# A nanobody against a bacterial DUF4253 protein

A tryptophan on a strand of the target, a DUF4253 domain-containing protein from Gammaproteobacteria, marked the site, with a methionine-bearing helical surface on one side and polar loops on the other. All structures and effects on binding described here came from computation, not experiment.

Target sequence: MNEFDIIKEKKTNGANYDLSSEDIINKLIDWNSKYGVSISHVDHNRFEISFTTLPDNLEALAQDIYSFCPDIIEQGYGCLDEMIEMFEESEQLIPDSIKEQIEGVDLNDDGYGLKVLQNVMSKDKKLVLWWD

Starting nanobody: QVQLVESGGGLAQAGGSLRLSCAASGRTSNIKIMAWFRQPPGKEREFVAAGTLPSGSTYYADSVKGRFTISRDNAKNTVYLQMNSLKPEDTAVYYCAASYLFGSYDEDYYVYWGQGTQVTVSS

In silico complex, binder last:
Amino acid sequence: MNEFDIIKEKKTNGANYDLSSEDIINKLIDWNSKYGVSISHVDHNRFEISFTTLPDNLEALAQDIYSFCPDIIEQGYGCLDEMIEMFEESEQLIPDSIKEQIEGVDLNDDGYGLKVLQNVMSKDKKLVLWWD
Amino acid sequence: QVQLVESGGGLAQAGGSLRLSCAASGRTSNIKIMAWFRQPPGKEREFVAAGTLPSGSTYYADSVKGRFTISRDNAKNTVYLQMNSLKPEDTAVYYCAASYLFGSYDEDYYVYWGQGTQVTVSS
């Protein structure tokens, strides 16, 4: 019995990237063996993942996460410059949580989304993964 | 640059139904997600439901799953919240919110907000 069987029960998948529930379970087993992981809030195309242990250098893991779940960069952390612009155009303050995520990150750097992802992992050791 | 206007709030009896609407106007082409949040009396604002573009995926807080349904009319840039089997605990100000980014039930990722509509459920 496998704590990731909830992925099969919920039929969680990344169909827009040809990822089946089995592909997701296999990835979680691999990450669990390396880092220790747990999942929560499992839905049909998303879940929260928590890491017990992270490597000192997060670059390789961040790239692995991006390859597995491109949407969290392509439609998320890689788009924070546009979202910040929208807050500013609406004369709203940028929320503190977003300021923390971009701390030390050059938003003019083409690959900045991977650096934001590293900030998020280093602070909380958890992420929401989603395909949409 | 985007305005959200909620409607449909009001008084209901426990077990009853209400339907909320949120019409978006202005520069709506950048909106990727529309959501409902609610603020119960004396409590923090909490996520209720969301719907995404282009897939139309829907997400619900556990407290409303099976009772509330979010839907969307893309031609009218309007999102709806059908609230069935209402409970006194559903009493709150309901807010429509919209964002360019998907990825969080966290209100901090929502740029545009409506003014809210009161829902009151009496026992």
């Amino acid at each position: 019995m496998n704590e990731f069987d909830i992925i099969k029960e919920k039929k969680t998948n990344g169909a827009n990237y040809d990822l089946s529930s089995e592909d997701i379970i296999n990835k979680l087993i691999d990450w669990n063996s390396k880092y220790g992981v747990s999942i929560s809030h499992v839905d049909h195309n998303r879940f929260e993942i928590s890491f017990t242990t992270l490597p000192d250098n997060l670059e390789a893991l961040a790239q692995d996460i991006y390859s597995f779940c491109p949407d969290i960069i392509e439609q998320g952390y890689g788009c924070l410059d546009e979202m910040i612009e929208m807050f500013e155009e609406s004369e709203q303050l940028i929320p503190d949580s977003i300021k923390e995520q971009i701390e030390g990150v050059d938003l003019n750097d083409d690959g900045y989304g991977l650096k934001v992802l590293q900030n998020v992992m280093s602070k909380d050791k958890k992420l929401v993964l989603w395909w949409d | 640059q985007v305005q959200l206007v909620e409607s449909g709030g009001g008084l209901a009896q426990a077990g009853g139904s209400l339907r909320l609407s949120c019409a978006a106007s202005g520069r709506t082409s950048n909106i990727k997600i529309m959501a409902w949040f609610r603020q119960p009396p004396g409590k923090e604002r909490e996520f209720v439901a969301a719907g995404t573009l282009p897939s139309g995926s829907t997400y619900y807080a556990d407290s409303v799953k099976g009772r509330f349904t979010i839907s969307r009319d893309n031609a009218k840039n309007t999102v709806y919240l059908q609230m069935n089997s209402l409970k006194p605990e559903d009493t709150a100000v309901y807010y429509c919110a919209a964002s360019y980014l998907f990825g969080s039930y966290d209100e901090d990722y929502y740029v545009y907000w409506g003014q809210g509509t009161q829902v009151t459920v009496s026992s």

Residues are numbered sequentially along each chain, without an antibody numbering scheme. The nanobody's CDR3 initially reached from the target's Trp130 and Arg46 across Met83 and Met86, while CDR2 hydrogen-bonded to target Asn45 and Asp132. Each round edited the binder and compared the result with the best design so far, called the working design.

## Around the target's Trp130 and Arg46

Round 1 put valine in place of Leu101 and leucine in place of Phe102. The model judged the result more likely to bind, and it became the working design. Val101 kept the contacts with target Cys79 and Met83 and added Gly76. Leu102 still met Trp130, but also reached Gln75 and Asp132 and formed a backbone-to-backbone hydrogen bond with Gln75. Smaller side chains may have let the loop settle closer, although neither edit was isolated.

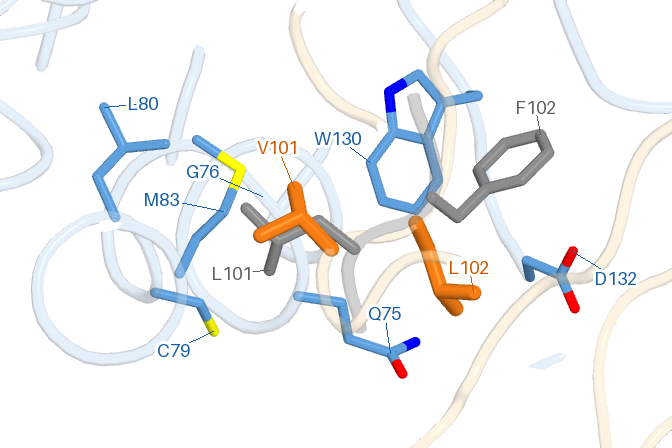
Valine in place of Leu101 and leucine in place of Phe102, with old side chains gray, new ones orange, and target residues including Gln75, Met83 and Trp130 blue. Only one of the repeated predictions is pictured each time, with dashes for its possible hydrogen bonds; the text counts only contacts that most of the models share.

Aspartate in place of Ser57, in round 2, left predicted binding about the same and was not kept. The serine had only grazed the target, whereas aspartate hydrogen-bonded to its His44 and Asn45. It also brought a negative charge near target Asp132, which may have offset the gain.

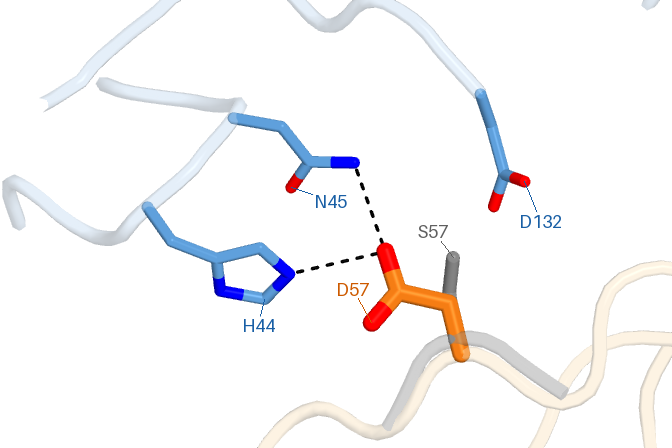
Aspartate in place of Ser57, with target His44, Asn45 and Asp132.

Round 3 tried leucine in place of Gly103, which was about as likely to bind, by the model, and was set aside. Leucine lay against target Arg46 and Trp130, but the glycine's backbone hydrogen bond to Arg46 disappeared, as did the bond from binder Tyr59 to Asp132.

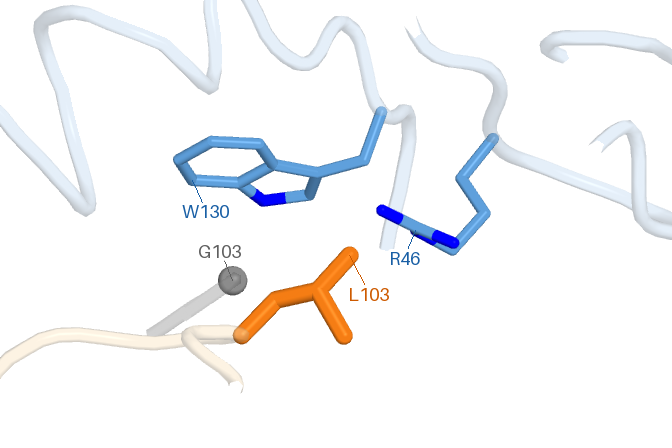
Leucine in place of Gly103, with target Arg46 and Trp130.

With phenylalanine in place of Tyr105, round 4 was more likely to bind, by the model, and gave the new working design. The ring stayed against target Arg46 but lost its hydrogen bond to it. Aromatic rings suit arginine's flat, charged end, so the hydroxyl was apparently dispensable; the contacts did not explain why removing it helped.

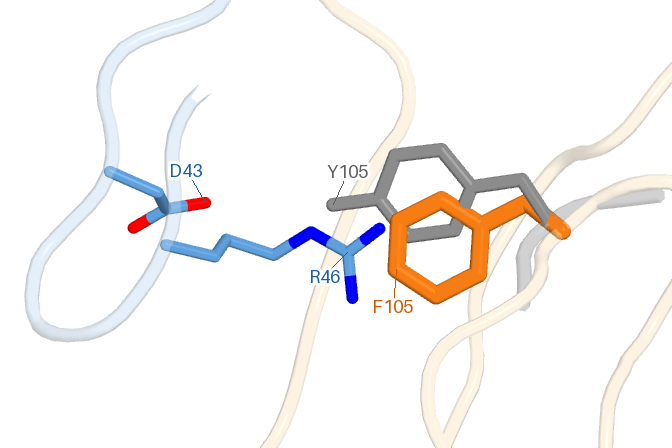
Phenylalanine in place of Tyr105, with target Asp43 and Arg46.

## The Met86 surface and neighboring contacts

Round 5 combined alanine in place of Thr52 with proline in place of Tyr100. The modelled likelihood of binding rose, and both edits were carried forward. Alanine gave up the threonine's hydrogen bond to target Asp132. Proline lost the tyrosine's bond to Glu82 and contact with Cys79, and rested against Glu82, Met83 and Met86. Its rigid, nonpolar ring may have suited the methionines and steadied the loop, but the gain belonged to the pair.

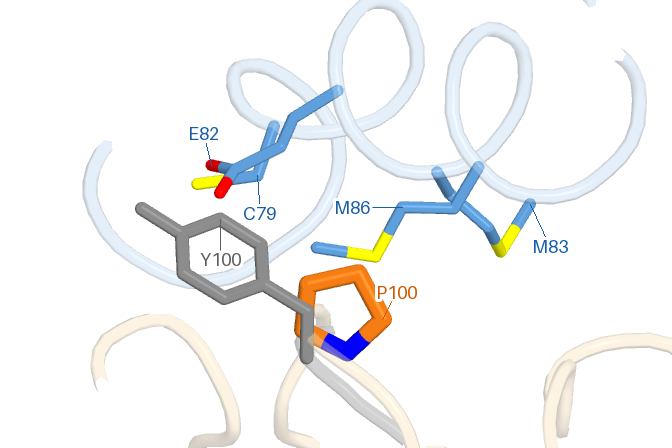
Proline in place of Tyr100, with target Cys79, Glu82, Met83 and Met86.

Tyrosine in place of Pro100 and threonine in place of Leu102 made the round 6 design less likely to bind, by the model, and it was dropped. Tyrosine met both target methionines but not Glu82. Threonine hydrogen-bonded to Trp130 but lost the leucine's close fit against Gln75 and Asp132. Between them, binder Val101 lost touch with Leu80 and Met83, suggesting a less snugly seated loop.

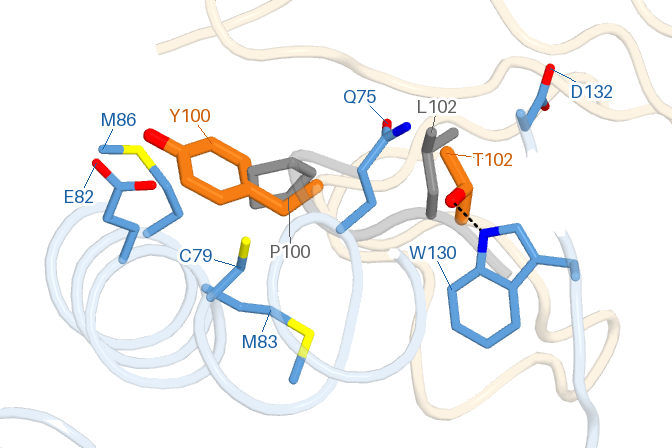
Tyrosine in place of Pro100 and threonine in place of Leu102, with target residues including Glu82, Met86 and Trp130.

In round 7, tryptophan in place of Tyr112 made no clear difference to predicted binding and was not adopted. Either ring leaned on target Met86, and the larger one found no new partner.

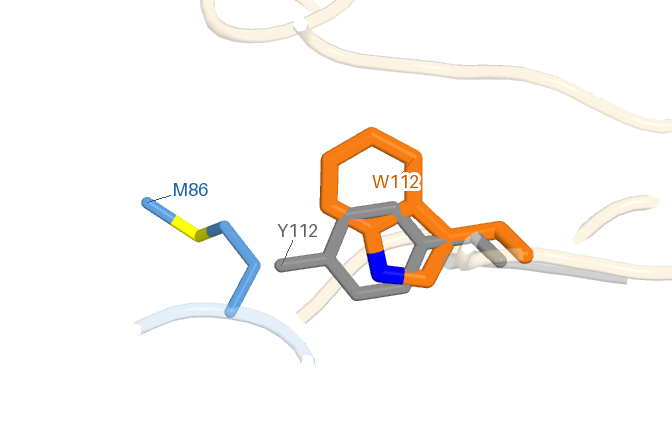
Tryptophan in place of Tyr112, with target Met86.

Round 8 put glycine in place of Asn30 and threonine in place of Leu102. The model found binding about equally likely, so the working design stood. Glycine largely surrendered the contact with target Met86, while threonine traded the leucine's packing for hydrogen bonds to Gln75 and Trp130. This tolerance of threonine hinted that losing the proline had mattered in round 6.

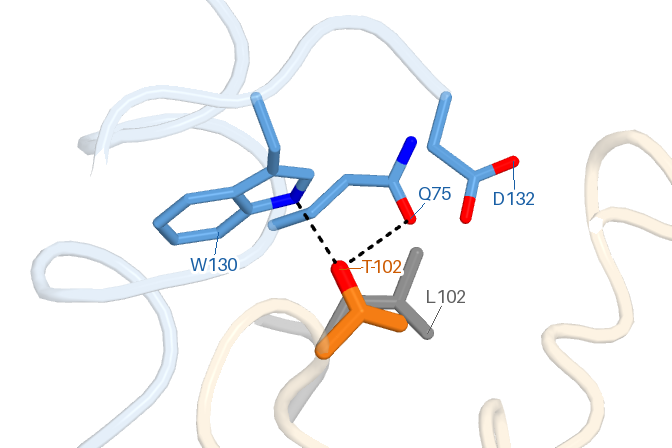
Threonine in place of Leu102, with target Gln75, Trp130 and Asp132.

## CDR2 and the adjoining CDR3 loop

Threonine in place of Pro54 and isoleucine in place of Ser57, in round 9, left the modelled chance of binding essentially unchanged and were not retained. Position 54 went from brushing target Gln75 to having no stable contact. Isoleucine settled against Asp132, a charged partner with little to offer a hydrocarbon side chain.

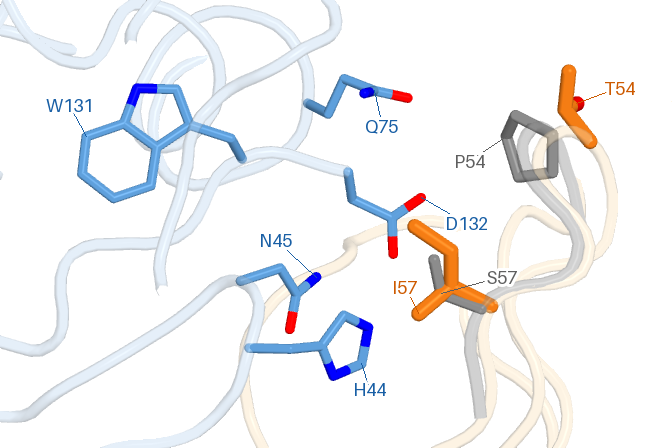
Threonine in place of Pro54 and isoleucine in place of Ser57, with target residues including Asn45, Gln75 and Asp132.

Round 10 put alanine in place of both Thr58 and Leu102. By the model, this was neither more nor less likely to bind, and it was set aside. Position 58 remained at the fringe of target His44. Ala102 no longer lay against Gln75 or Asp132, but kept the Trp130 contact and the backbone bond to Gln75, which may have mattered more than side-chain size.

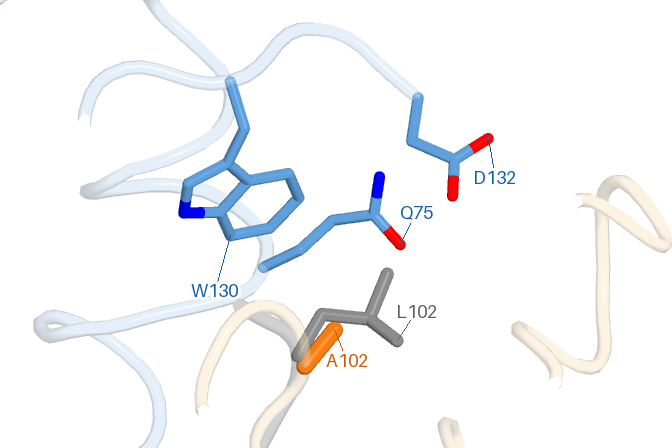
Alanine in place of Leu102, with target Gln75, Trp130 and Asp132.

Round 11, with tyrosine in place of Gly103 and isoleucine in place of Val111, was far less likely to bind, by the model, and was discarded. Tyrosine replaced the backbone bond to target Arg46 with a side-chain bond and met Val128 and Trp130. Isoleucine kept the valine's contacts with Met86, Phe87 and Gln92 and added Met83. Elsewhere, binder Val101 lost Leu80 and Tyr109 lost its close fit against Gln101. The added bulk may have displaced the loop, though either edit could have been responsible.

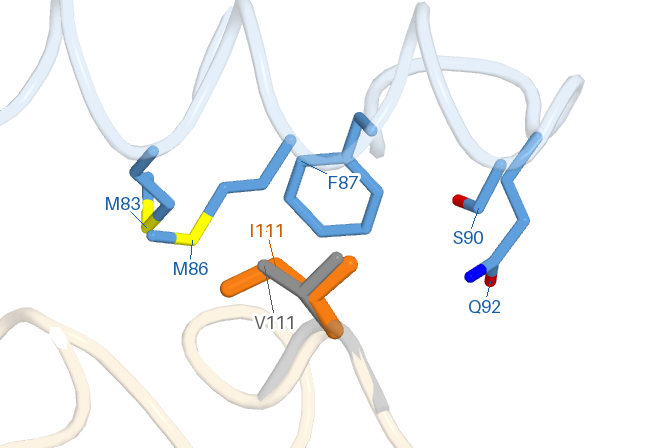
Isoleucine in place of Val111, with target residues including Met83, Met86, Phe87 and Gln92.

Alanine in place of Ser55, in round 12, kept predicted binding level and was not taken up. The serine's hydrogen bond to target Asp132 vanished, but binder Ser57 gained bonds to Asn45 and Asp132, possibly compensating.

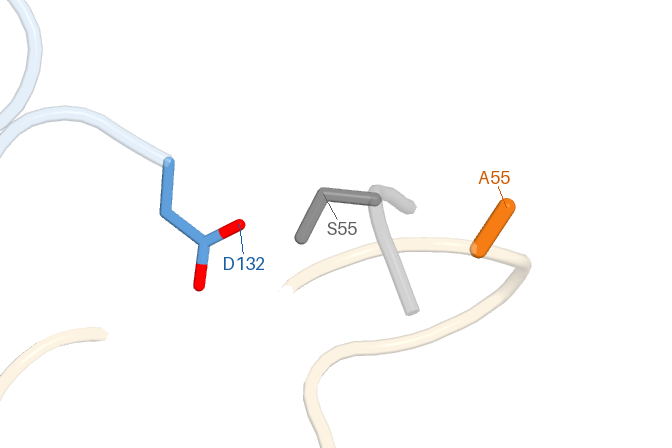
Alanine in place of Ser55, with target Asp132.

## CDR3 along the helices and strands

Round 13 introduced valine in place of Leu102 and glycine in place of Tyr109. Binding became much less likely in the model, and the working design was unchanged. Valine preserved most of the leucine's contacts. Tyrosine had lain against target Leu80, Met83, Ile98 and Gln101 and hydrogen-bonded to the last, whereas glycine merely skimmed Met83. Since position 102 tolerated other small residues, the missing ring was the likelier cause.

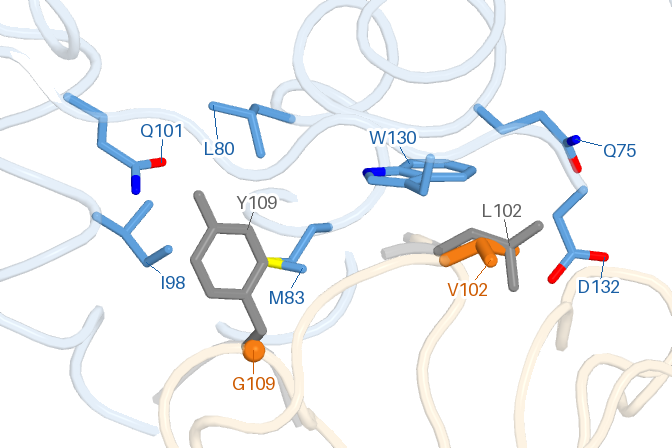
Valine in place of Leu102 and glycine in place of Tyr109, with target residues including Leu80, Met83, Ile98 and Trp130.

For threonine in place of Val101 and histidine in place of Phe105, in round 14, the model gave a far lower likelihood of binding, and neither was kept. Threonine, though shaped like valine, lost target Gly76 and Leu80. Histidine stayed against Arg46 and added a hydrogen bond. A hydroxyl may have been ill suited to the nonpolar helical patch, but the histidine's share could not be separated.

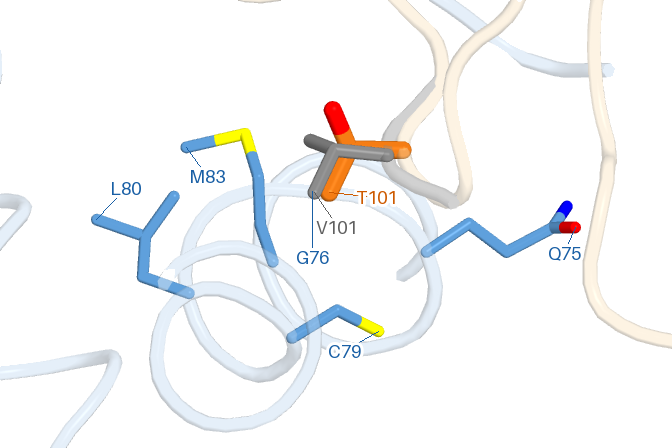
Threonine in place of Val101, with target residues including Gly76, Cys79, Leu80 and Met83.

Round 15 placed aspartate in place of Val101 and asparagine in place of Gly103. This design was far less likely to bind, by the model, and was dropped. Aspartate lost target Cys79 and Leu80. Asparagine kept the backbone bond to Arg46, added bonds to Trp130 and the Ile72 backbone, and touched Gly76 and Tyr77. Burying a charge beside Met83 plausibly outweighed these gains, although the aspartate was not tested alone.

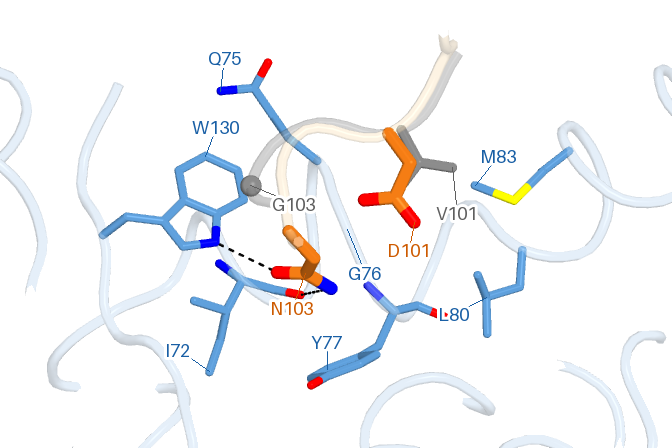
Aspartate in place of Val101 and asparagine in place of Gly103, with target residues including Ile72, Leu80, Met83 and Trp130.

Serine in place of Leu102 and tyrosine in place of Phe105 left round 16 about as likely to bind, by the model, and were not adopted. Serine kept the backbone bond to target Gln75 and the Trp130 contact. Tyrosine lay against Arg46 and Val128, this time without a hydrogen bond. The advantage of phenylalanine in round 4 may therefore have depended on its surroundings.

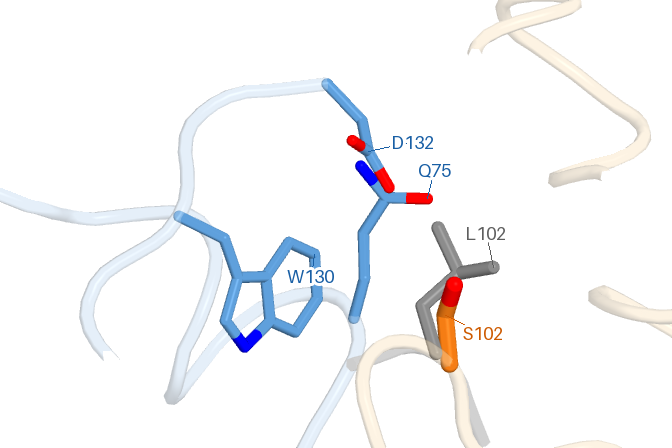
Serine in place of Leu102, with target Gln75, Trp130 and Asp132.

## The whole interface

The best design overall came from round 5 and carried Ala52, Pro100, Val101, Leu102 and Phe105. By the model, it was far more likely to bind than the starting nanobody, and its interface was predicted with confidence.

Final nanobody: QVQLVESGGGLAQAGGSLRLSCAASGRTSNIKIMAWFRQPPGKEREFVAAGALPSGSTYYADSVKGRFTISRDNAKNTVYLQMNSLKPEDTAVYYCAASPVLGSFDEDYYVYWGQGTQVTVSS

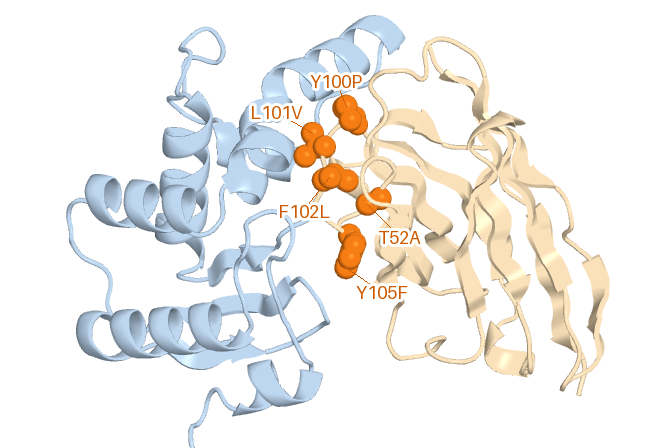
The final complex, with the target pale blue, the binder pale orange and side chains that differ from the start as orange spheres.

The predictions favored a CDR3 that covered the target's helical surface with nonpolar side chains: proline at binder position 100, valine at 101 and 111, and a large ring at 109, where tyrosine also bonded to target Gln101. Near Trp130, they favored backbone hydrogen bonds from position 102 to Gln75 and from Gly103 to Arg46, with phenylalanine at 105 against that arginine. Position 102 accepted several small or aliphatic residues. In CDR2, Tyr59 bonded to target Asn45 and Asp132, while edits at positions 54, 55, 57 and 58 changed little.

The changes to avoid, each inferred from paired edits, were a polar or charged residue at 101, loss of the ring at 109, and added bulk at 103 and 111 together. Extra hydrogen bonds alone did not reliably improve predicted binding.